How can a small protein hold a surface that is part greasy helix and part exposed strand edge, with charges scattered around its rim? The helix offers nonpolar packing, the strand requires backbone hydrogen bonds in register, and a binder must fit both at once. This site, on an ATP-binding protein from Streptomycetaceae, posed that problem for a 69-residue minibinder.

Target sequence: MSFNVRAEDLGTVRDIVAAHLFWWRVDTGTAFRMLTVVNELLTNVLQHTSADADGCRMASLLLQKVPDGVTAIVRDQDPCPPVYASPDPLAEEGRGLMLLRALADDTSVSVTPAGKDVWVLIGTPEPIEHF

Starting binder: RIIRLYYVYQEEPSEEERREVRRIVDEHRRRHPEVDFEVELLYRGSPRIYRIMRRRLAPRGEGRVRIEF

The two are predicted to dock like this:
């Protein structure tokens, strides 16, 4: 079976993300926010049916540490933009977009013929403690 | 199942950075033996970087990794 994009894959990807955030010494609060946002974005990708044929390998995550915090781009091969206007029967998609706005300091969506990118920035506050 | 990790740098990574990547990847291979991890380090001047990234490199990023699955 070559198809599978389930809880196992999300767990593996979350472990990879957590390890990199730790390696880059991202503060615990920012790291937790990024992990939560990434989990929601990847869950939305894995629930899309347009990638179902061979979709288990067609998502990508670009994670980058920047001076202002951490950015992530989740690439989905479905060019349909995220649903903003109404939660469908899968309320998790609508809830995911609201969560993105609550947790991320900035977001954007870019659509291409190859799919779409959802970009998020989660900033490290510039307090003296670097909390 | 294949997970591809692309580590993207503005300059060629140092030996210390290469060792850290190996350590992290080896840990992932131990924790997830069912996954075949493919790892590649890319840096400015590599022609593959634009095909893989679709976006320009951020000018001020310190660490960057792309995960495909």
């Amino acid at each position: 079976m070559s198809f599978n994009v389930r809880a196992e894959d999300l767990g593996t990807v979350r472990d990879i993300v957590a390890a990199h955030l730790f390696w880059w010494r991202v503060d615990t609060g920012t790291a937790f926010r990024m992990l939560t946002v990434v989990n929601e974005l990847l869950t939305n990708v894995l629930q899309h049916t347009s990638a179902d044929a061979d979709g288990c390998r067609m998502a990508s995550l670009l994670l980058q540490k920047v001076p202002d915090g951490v950015t992530a781009i989740v690439r989905d091969q479905d060019p349909c933009p995220p649903v903003y206007a109404s939660p469908d029967p899968l309320a998790e998609e609508g809830r995911g977009l609201m969560l993105l706005r609550a947790l991320a300091d900035d977001t954007s969506v870019s659509v291409t013929p190859a799919g779409k990118d959802v970009w998020v920035l989660i900033g490290t506050p510039e307090p003296i403690e670097h909390f | 199942r294949i997970i591809r990790l692309y580590y993207v740098y503005q300059e060629e990574p140092s030996e210390e950075e290469r060792r850290e990547v190996r350590r992290i990847v080896d840990e992932h291979r131990r924790r997830h033996p069912e996954v075949d991890f493919e790892v590649e380090l890319l840096y400015r001047g590599s022609p593959r970087i634009y095909r893989i990234m679709r976006r320009r490199l951020a000018p001020r990023g310190e660490g960057r990794v792309r995960i495909e699955f």

All structures and binding effects were computed rather than measured. Residues below belong to the binder unless marked as the target's.

In the starting model, the binder's third strand paired with the target strand running from Ala59 to Lys65, while its first helix and first two strands met the target helix bearing Ile16, His20 and Trp23. Each variant was built on and compared with the working design, meaning the best sequence so far.

The takeaway for p.Phe69Tyr was that predicted binding deteriorated. At the end of the third strand, Phe69 had nestled against target Val13, Leu42 and Ala59, whereas the tyrosine variant could not be placed reliably. Its added hydroxyl may have been costly to bury among nonpolar groups.

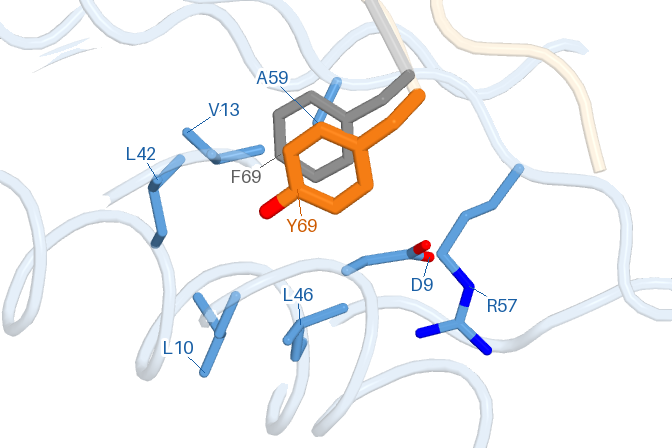
The p.Phe69Tyr site, with the old side chain gray, the new one orange, and target residues, including Val13, Leu42 and Ala59, blue. Only one of the repeated predictions is pictured each time, with dashes for its possible hydrogen bonds; a bond that most other predictions lack is treated as absent in the text.

When placed in the working design, p.Glu34Asp/p.Phe37Ser/p.Arg64Lys shifted predicted binding very unfavorably. Loop residue Glu34 had grazed target Thr12, second-strand Phe37 had rested on target Ile16, and third-strand Arg64 had hydrogen-bonded to target Gln64. No dependable arrangement emerged. Losing the aromatic ring was the most drastic chemical change, but its effect was not isolated.

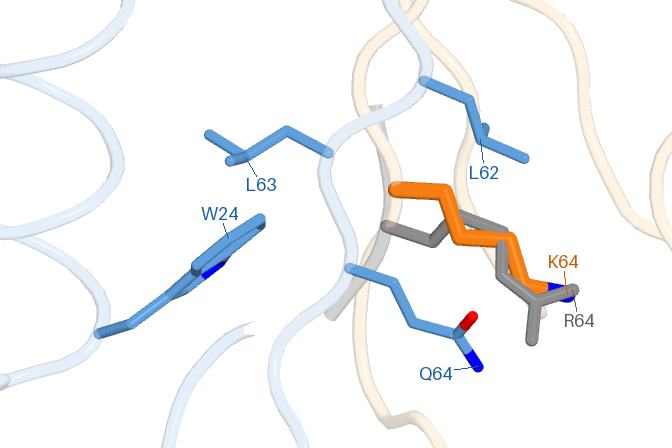
The p.Arg64Lys site beside target Trp24, Leu62, Leu63 and Gln64.

The outcome of p.Glu68Gln was a less stable predicted complex. Third-strand Glu68 had lain against target Ser60, and its neutral counterpart left the binding geometry uncertain. That contact did not explain why the charge should matter.

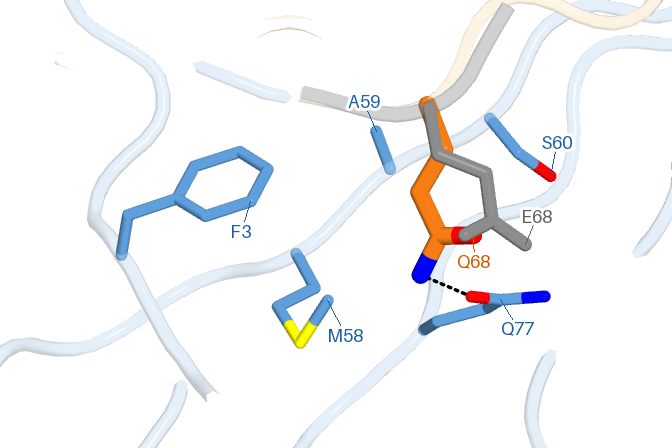
The p.Glu68Gln site near target Met58, Ala59 and Ser60.

For p.Arg66Met, predicted binding held steady. Methionine preserved the third strand's packing against target Leu62 and removed a positive charge near target Arg75. Elsewhere, Phe37 reached target Thr12, but contacts including the Glu20 hydrogen bond to target Trp23 disappeared, perhaps offsetting any relief. The starting sequence remained the working design.

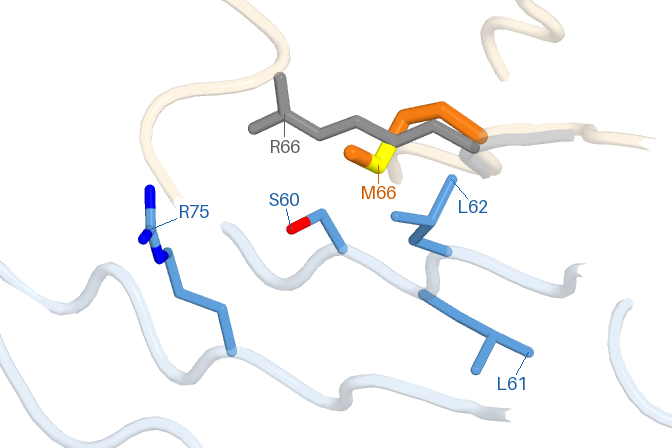
The p.Arg66Met site with target Leu62 and Arg75.

Introducing p.Tyr7Asn/p.Gly61Tyr moved computed binding sharply in the unfavorable direction. First-strand Tyr7 had both packed against and hydrogen-bonded to target His20, while loop residue Gly61 had skimmed target Gln64, Lys65 and Val66. The variant had no trustworthy pose. Asparagine may have been too short, the new tyrosine too bulky, or both.

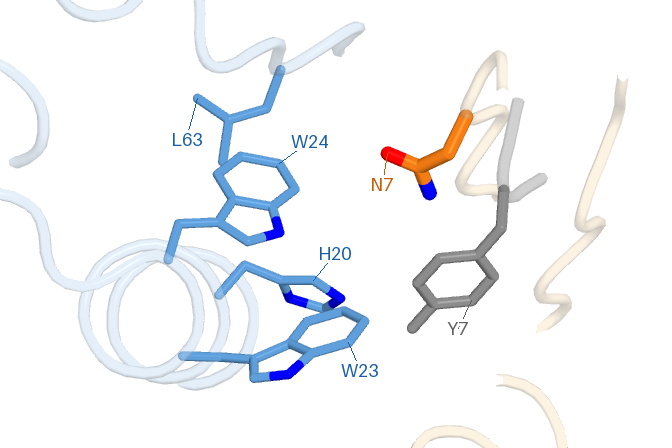
The p.Tyr7Asn site, overlaid on the earlier design's pose, near target His20, Trp23 and Trp24.

As modelled, p.Arg1Glu/p.Arg55Leu greatly destabilized the complex. Arg1, opening the first strand, had formed a salt bridge with target Asp9, and loop residue Arg55 had only brushed target Ile73 and Asp117. The new contacts could not be established. Facing an aspartate with glutamate plausibly introduced repulsion, although the leucine could also have contributed.

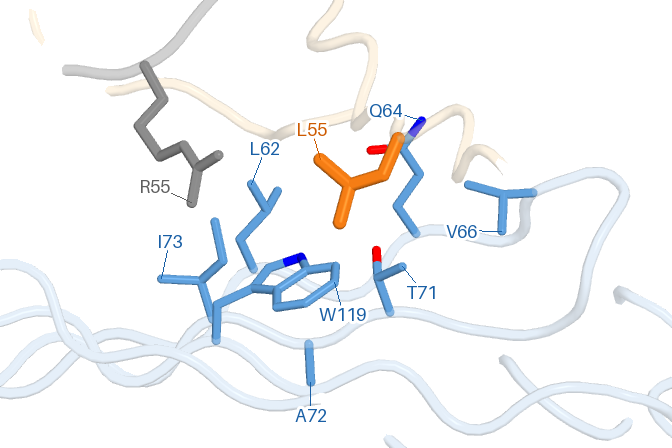
The p.Arg55Leu site, overlaid on the earlier design's pose, near target Leu62, Ile73 and Trp119.

With p.Ile24His/p.Phe37Val, expected binding deteriorated. Ile24 in the first helix had leaned on target His20 and Trp23, and Phe37 on target Ile16. A more polar residue at one position and a smaller one at the other probably covered the target helix less well, though the variant's placement was too uncertain to tell.

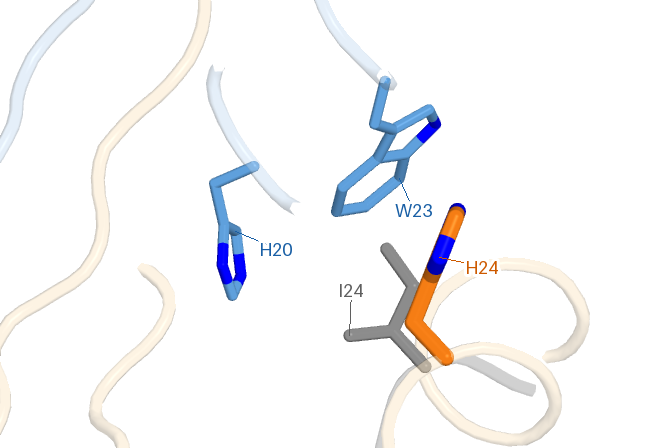
The p.Ile24His site beside target His20 and Trp23.

Placed in the working design, p.Arg54Glu/p.Arg64Ile/p.Val65His shifted predicted binding unfavorably. Loop residue Arg54 had lacked a steady partner, and Arg64 had engaged target Gln64. Val65 had paired its backbone with target Leu63 while tucking against target His20 and Trp24. No reliable pose resulted. Polar histidine may have suited this junction of strand and helix poorly, but the mutations were not separated.

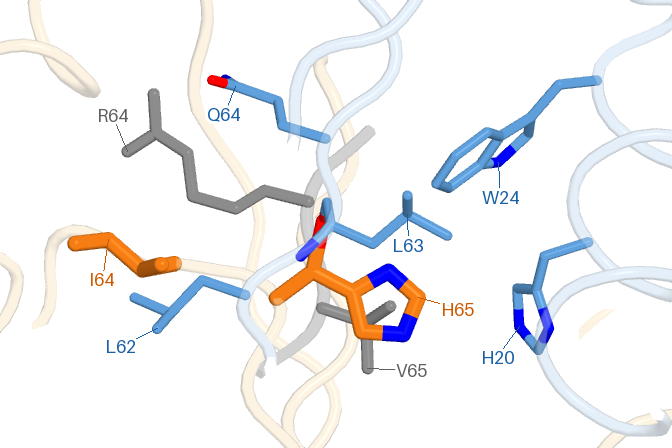
The p.Arg64Ile/p.Val65His sites with target His20, Trp24, Leu63 and Gln64.

The computed outcome of p.Ile67Leu was a greatly destabilized complex. Third-strand Ile67 had contacted target Ile16 and Leu61, pairing its backbone with the latter, and the leucine variant found no convincing placement. Because these side chains are isomers, shape was the likely issue: isoleucine branches nearer the backbone, which favors strands and fills space differently.

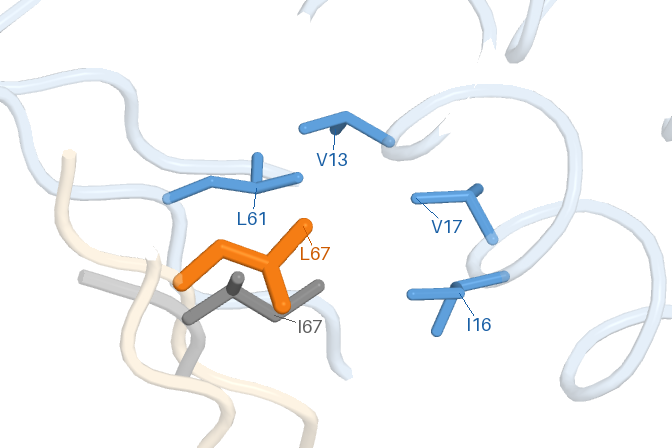
The p.Ile67Leu site among target Val13, Ile16, Val17 and Leu61.

The takeaway for p.His28Phe/p.Arg60Asp/p.Arg64Val was that predicted binding improved. In the first helix, His28 had touched only target Ile16, whereas phenylalanine also covered target Ala19 and His20. Asp60 kept the loop against target Pro67, and Val64 stayed against target Gln64 without the former hydrogen bond. Broader nonpolar coverage and a strand-favoring valine may have outweighed losses elsewhere, including the Phe37 contact with target Ile16. This variant became the working design.

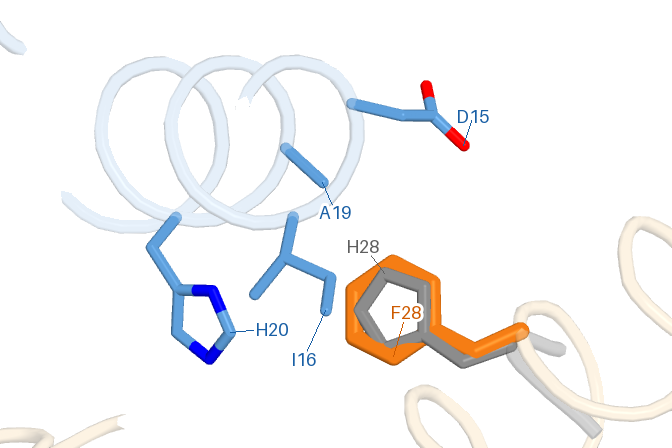
The p.His28Phe site beside target Ile16, Ala19 and His20.

Added to that design, p.Arg31Val left predicted binding about where it was. First-helix Arg31 had formed a salt bridge with target Asp15, while valine made no lasting contact. The bridge was apparently worth little, as is common when water competes for charges. The mutation was not retained.

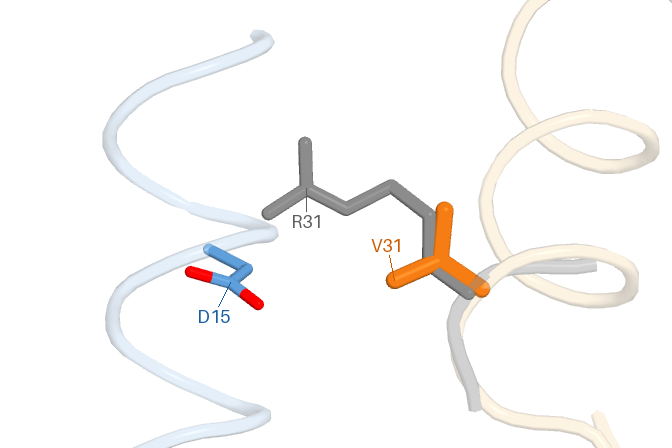
The p.Arg31Val site with target Asp15.

The outcome of p.Arg31Lys/p.Arg66Glu/p.Phe69Lys was a less stable modelled complex. Lys31 scarcely reached target Asp15, and Glu66 replaced the positive charge near target Arg75 while packing against target Leu62. Lys69 merely grazed target Met58, giving up phenylalanine's nonpolar contacts and its backbone bond to target Ala59. Gly63 also lost its pairing with target Lys65, suggesting that a charge at position 69 may have loosened the whole strand. The variant was set aside.

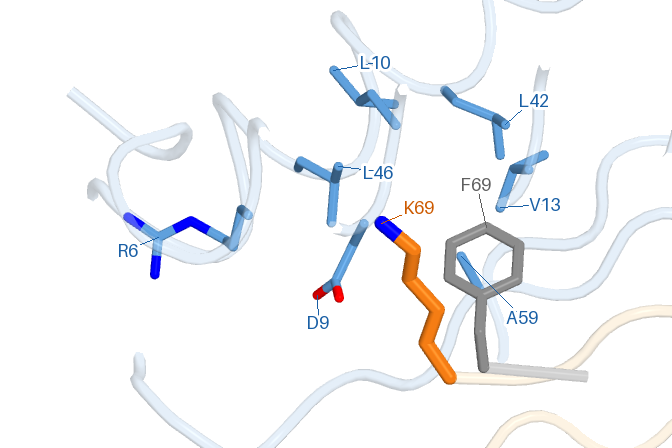
The p.Phe69Lys site near target Val13, Leu42 and Ala59.

For p.Arg1Ser/p.Arg66Glu, computed binding improved. Ser1 replaced the salt bridge to target Asp9 with a hydrogen bond. Glu66 lay against target Leu62, and target Arg75 no longer had either Arg66 or Arg54 close by. Reduced repulsion was a plausible contributor, but methionine at position 66 had brought no gain earlier, so the acidic group or Ser1 may have mattered. Both mutations were carried forward.

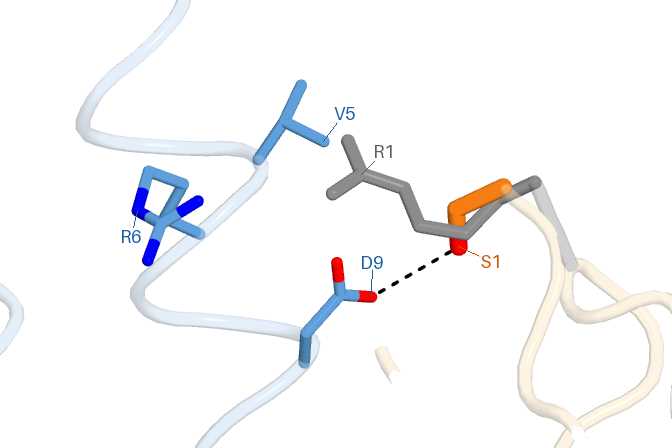
The p.Arg1Ser site beside target Val5, Arg6 and Asp9.

When placed in the updated working design, p.Gly61Ala shifted predicted binding very favorably. Like glycine, alanine only skimmed target Gln64, Lys65 and Val66. Around it, however, Met53 gained packing against target Ser60, Arg56 a backbone hydrogen bond to target Gln64, and Glu62 a salt bridge with target Lys65, while Ile67 lost its packing against target Leu61. Alanine restricts backbone freedom and may have settled the loop into a shape suited to the target. It was kept.

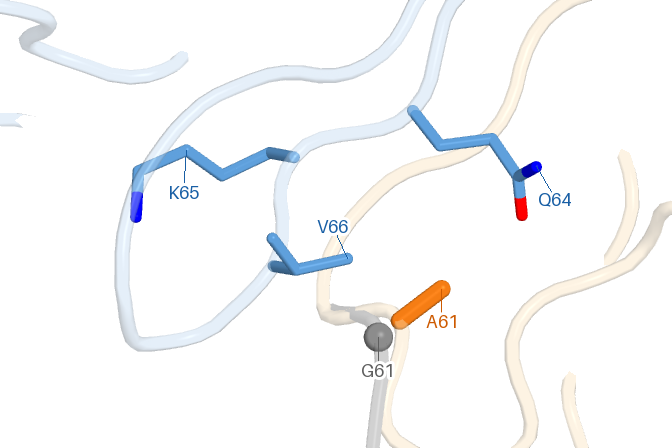
The p.Gly61Ala site alongside target Gln64, Lys65 and Val66.

The predicted effect of p.Val21His/p.Ile24Thr/p.Ala58Asn was to destabilize the complex. In the first helix, Val21 had brushed target Trp23 and Ile24 had covered target Ala19, His20 and Trp23, but neither replacement held a contact. Loop residue Asn58 retained a backbone bond to target Gln64 and added packing against target Val66, while Arg56 gained contacts and Met53 lost some. Poorer helix packing probably outweighed the gains, consistent with the earlier variant lacking Ile24.

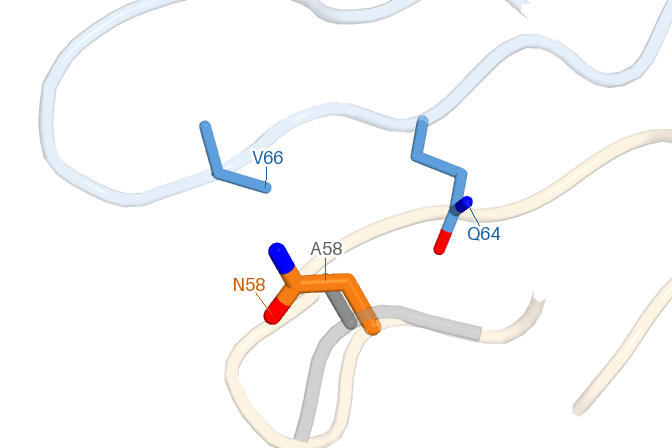
The p.Ala58Asn site with target Gln64 and Val66.

With p.Phe28Leu/p.Val65Leu, expected binding held steady. Leu28 kept target Ile16 but no longer reached target Ala19 or His20, and Phe37 returned to target Ile16. Leu65 preserved packing against target His20 and Trp24 and the backbone bond to target Leu63, though not the packing there. Together, these nonpolar replacements appeared tolerable, but they were not adopted.

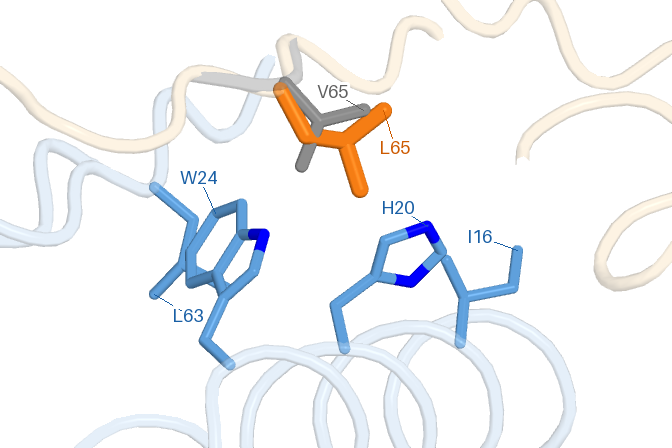
The p.Val65Leu site among target Ile16, His20, Trp24 and Leu63.

The best design overall carried p.Arg1Ser/p.His28Phe/p.Arg60Asp/p.Gly61Ala/p.Arg64Val/p.Arg66Glu. It had a confidently modelled interface and was predicted to bind far better than the start.

Final binder: SIIRLYYVYQEEPSEEERREVRRIVDEFRRRHPEVDFEVELLYRGSPRIYRIMRRRLAPDAEGVVEIEF

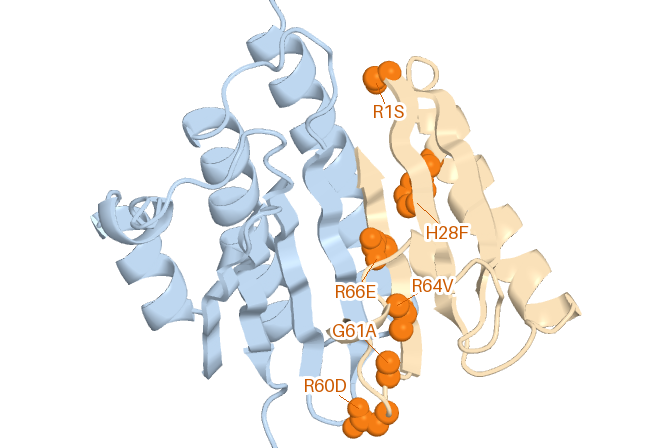
The whole final complex, with the target pale blue, the binder pale orange, and side chains that differ from the start as orange spheres.

For this target, the predictions favored a third strand paired along the target's edge and anchored by nonpolar side chains: valine or perhaps leucine at binder position 65, isoleucine at 67 and phenylalanine at 69. Against the target helix, they favored Tyr7, Ile24, Phe37 and a hydrophobic residue at 28, although that evidence came from combined mutations. Alanine at loop position 61 gave the only gain traceable to a single mutation. At the rim, Ser1 with Glu66 was preferred, Glu68 was worth keeping, and the Arg31 salt bridge was dispensable. The predictions argued against polar replacements at the nonpolar anchors, and more tentatively against an acid facing target Asp9 or bulk at binder position 61. Even the conservative choices of leucine at 67 and tyrosine at 69 were disfavored.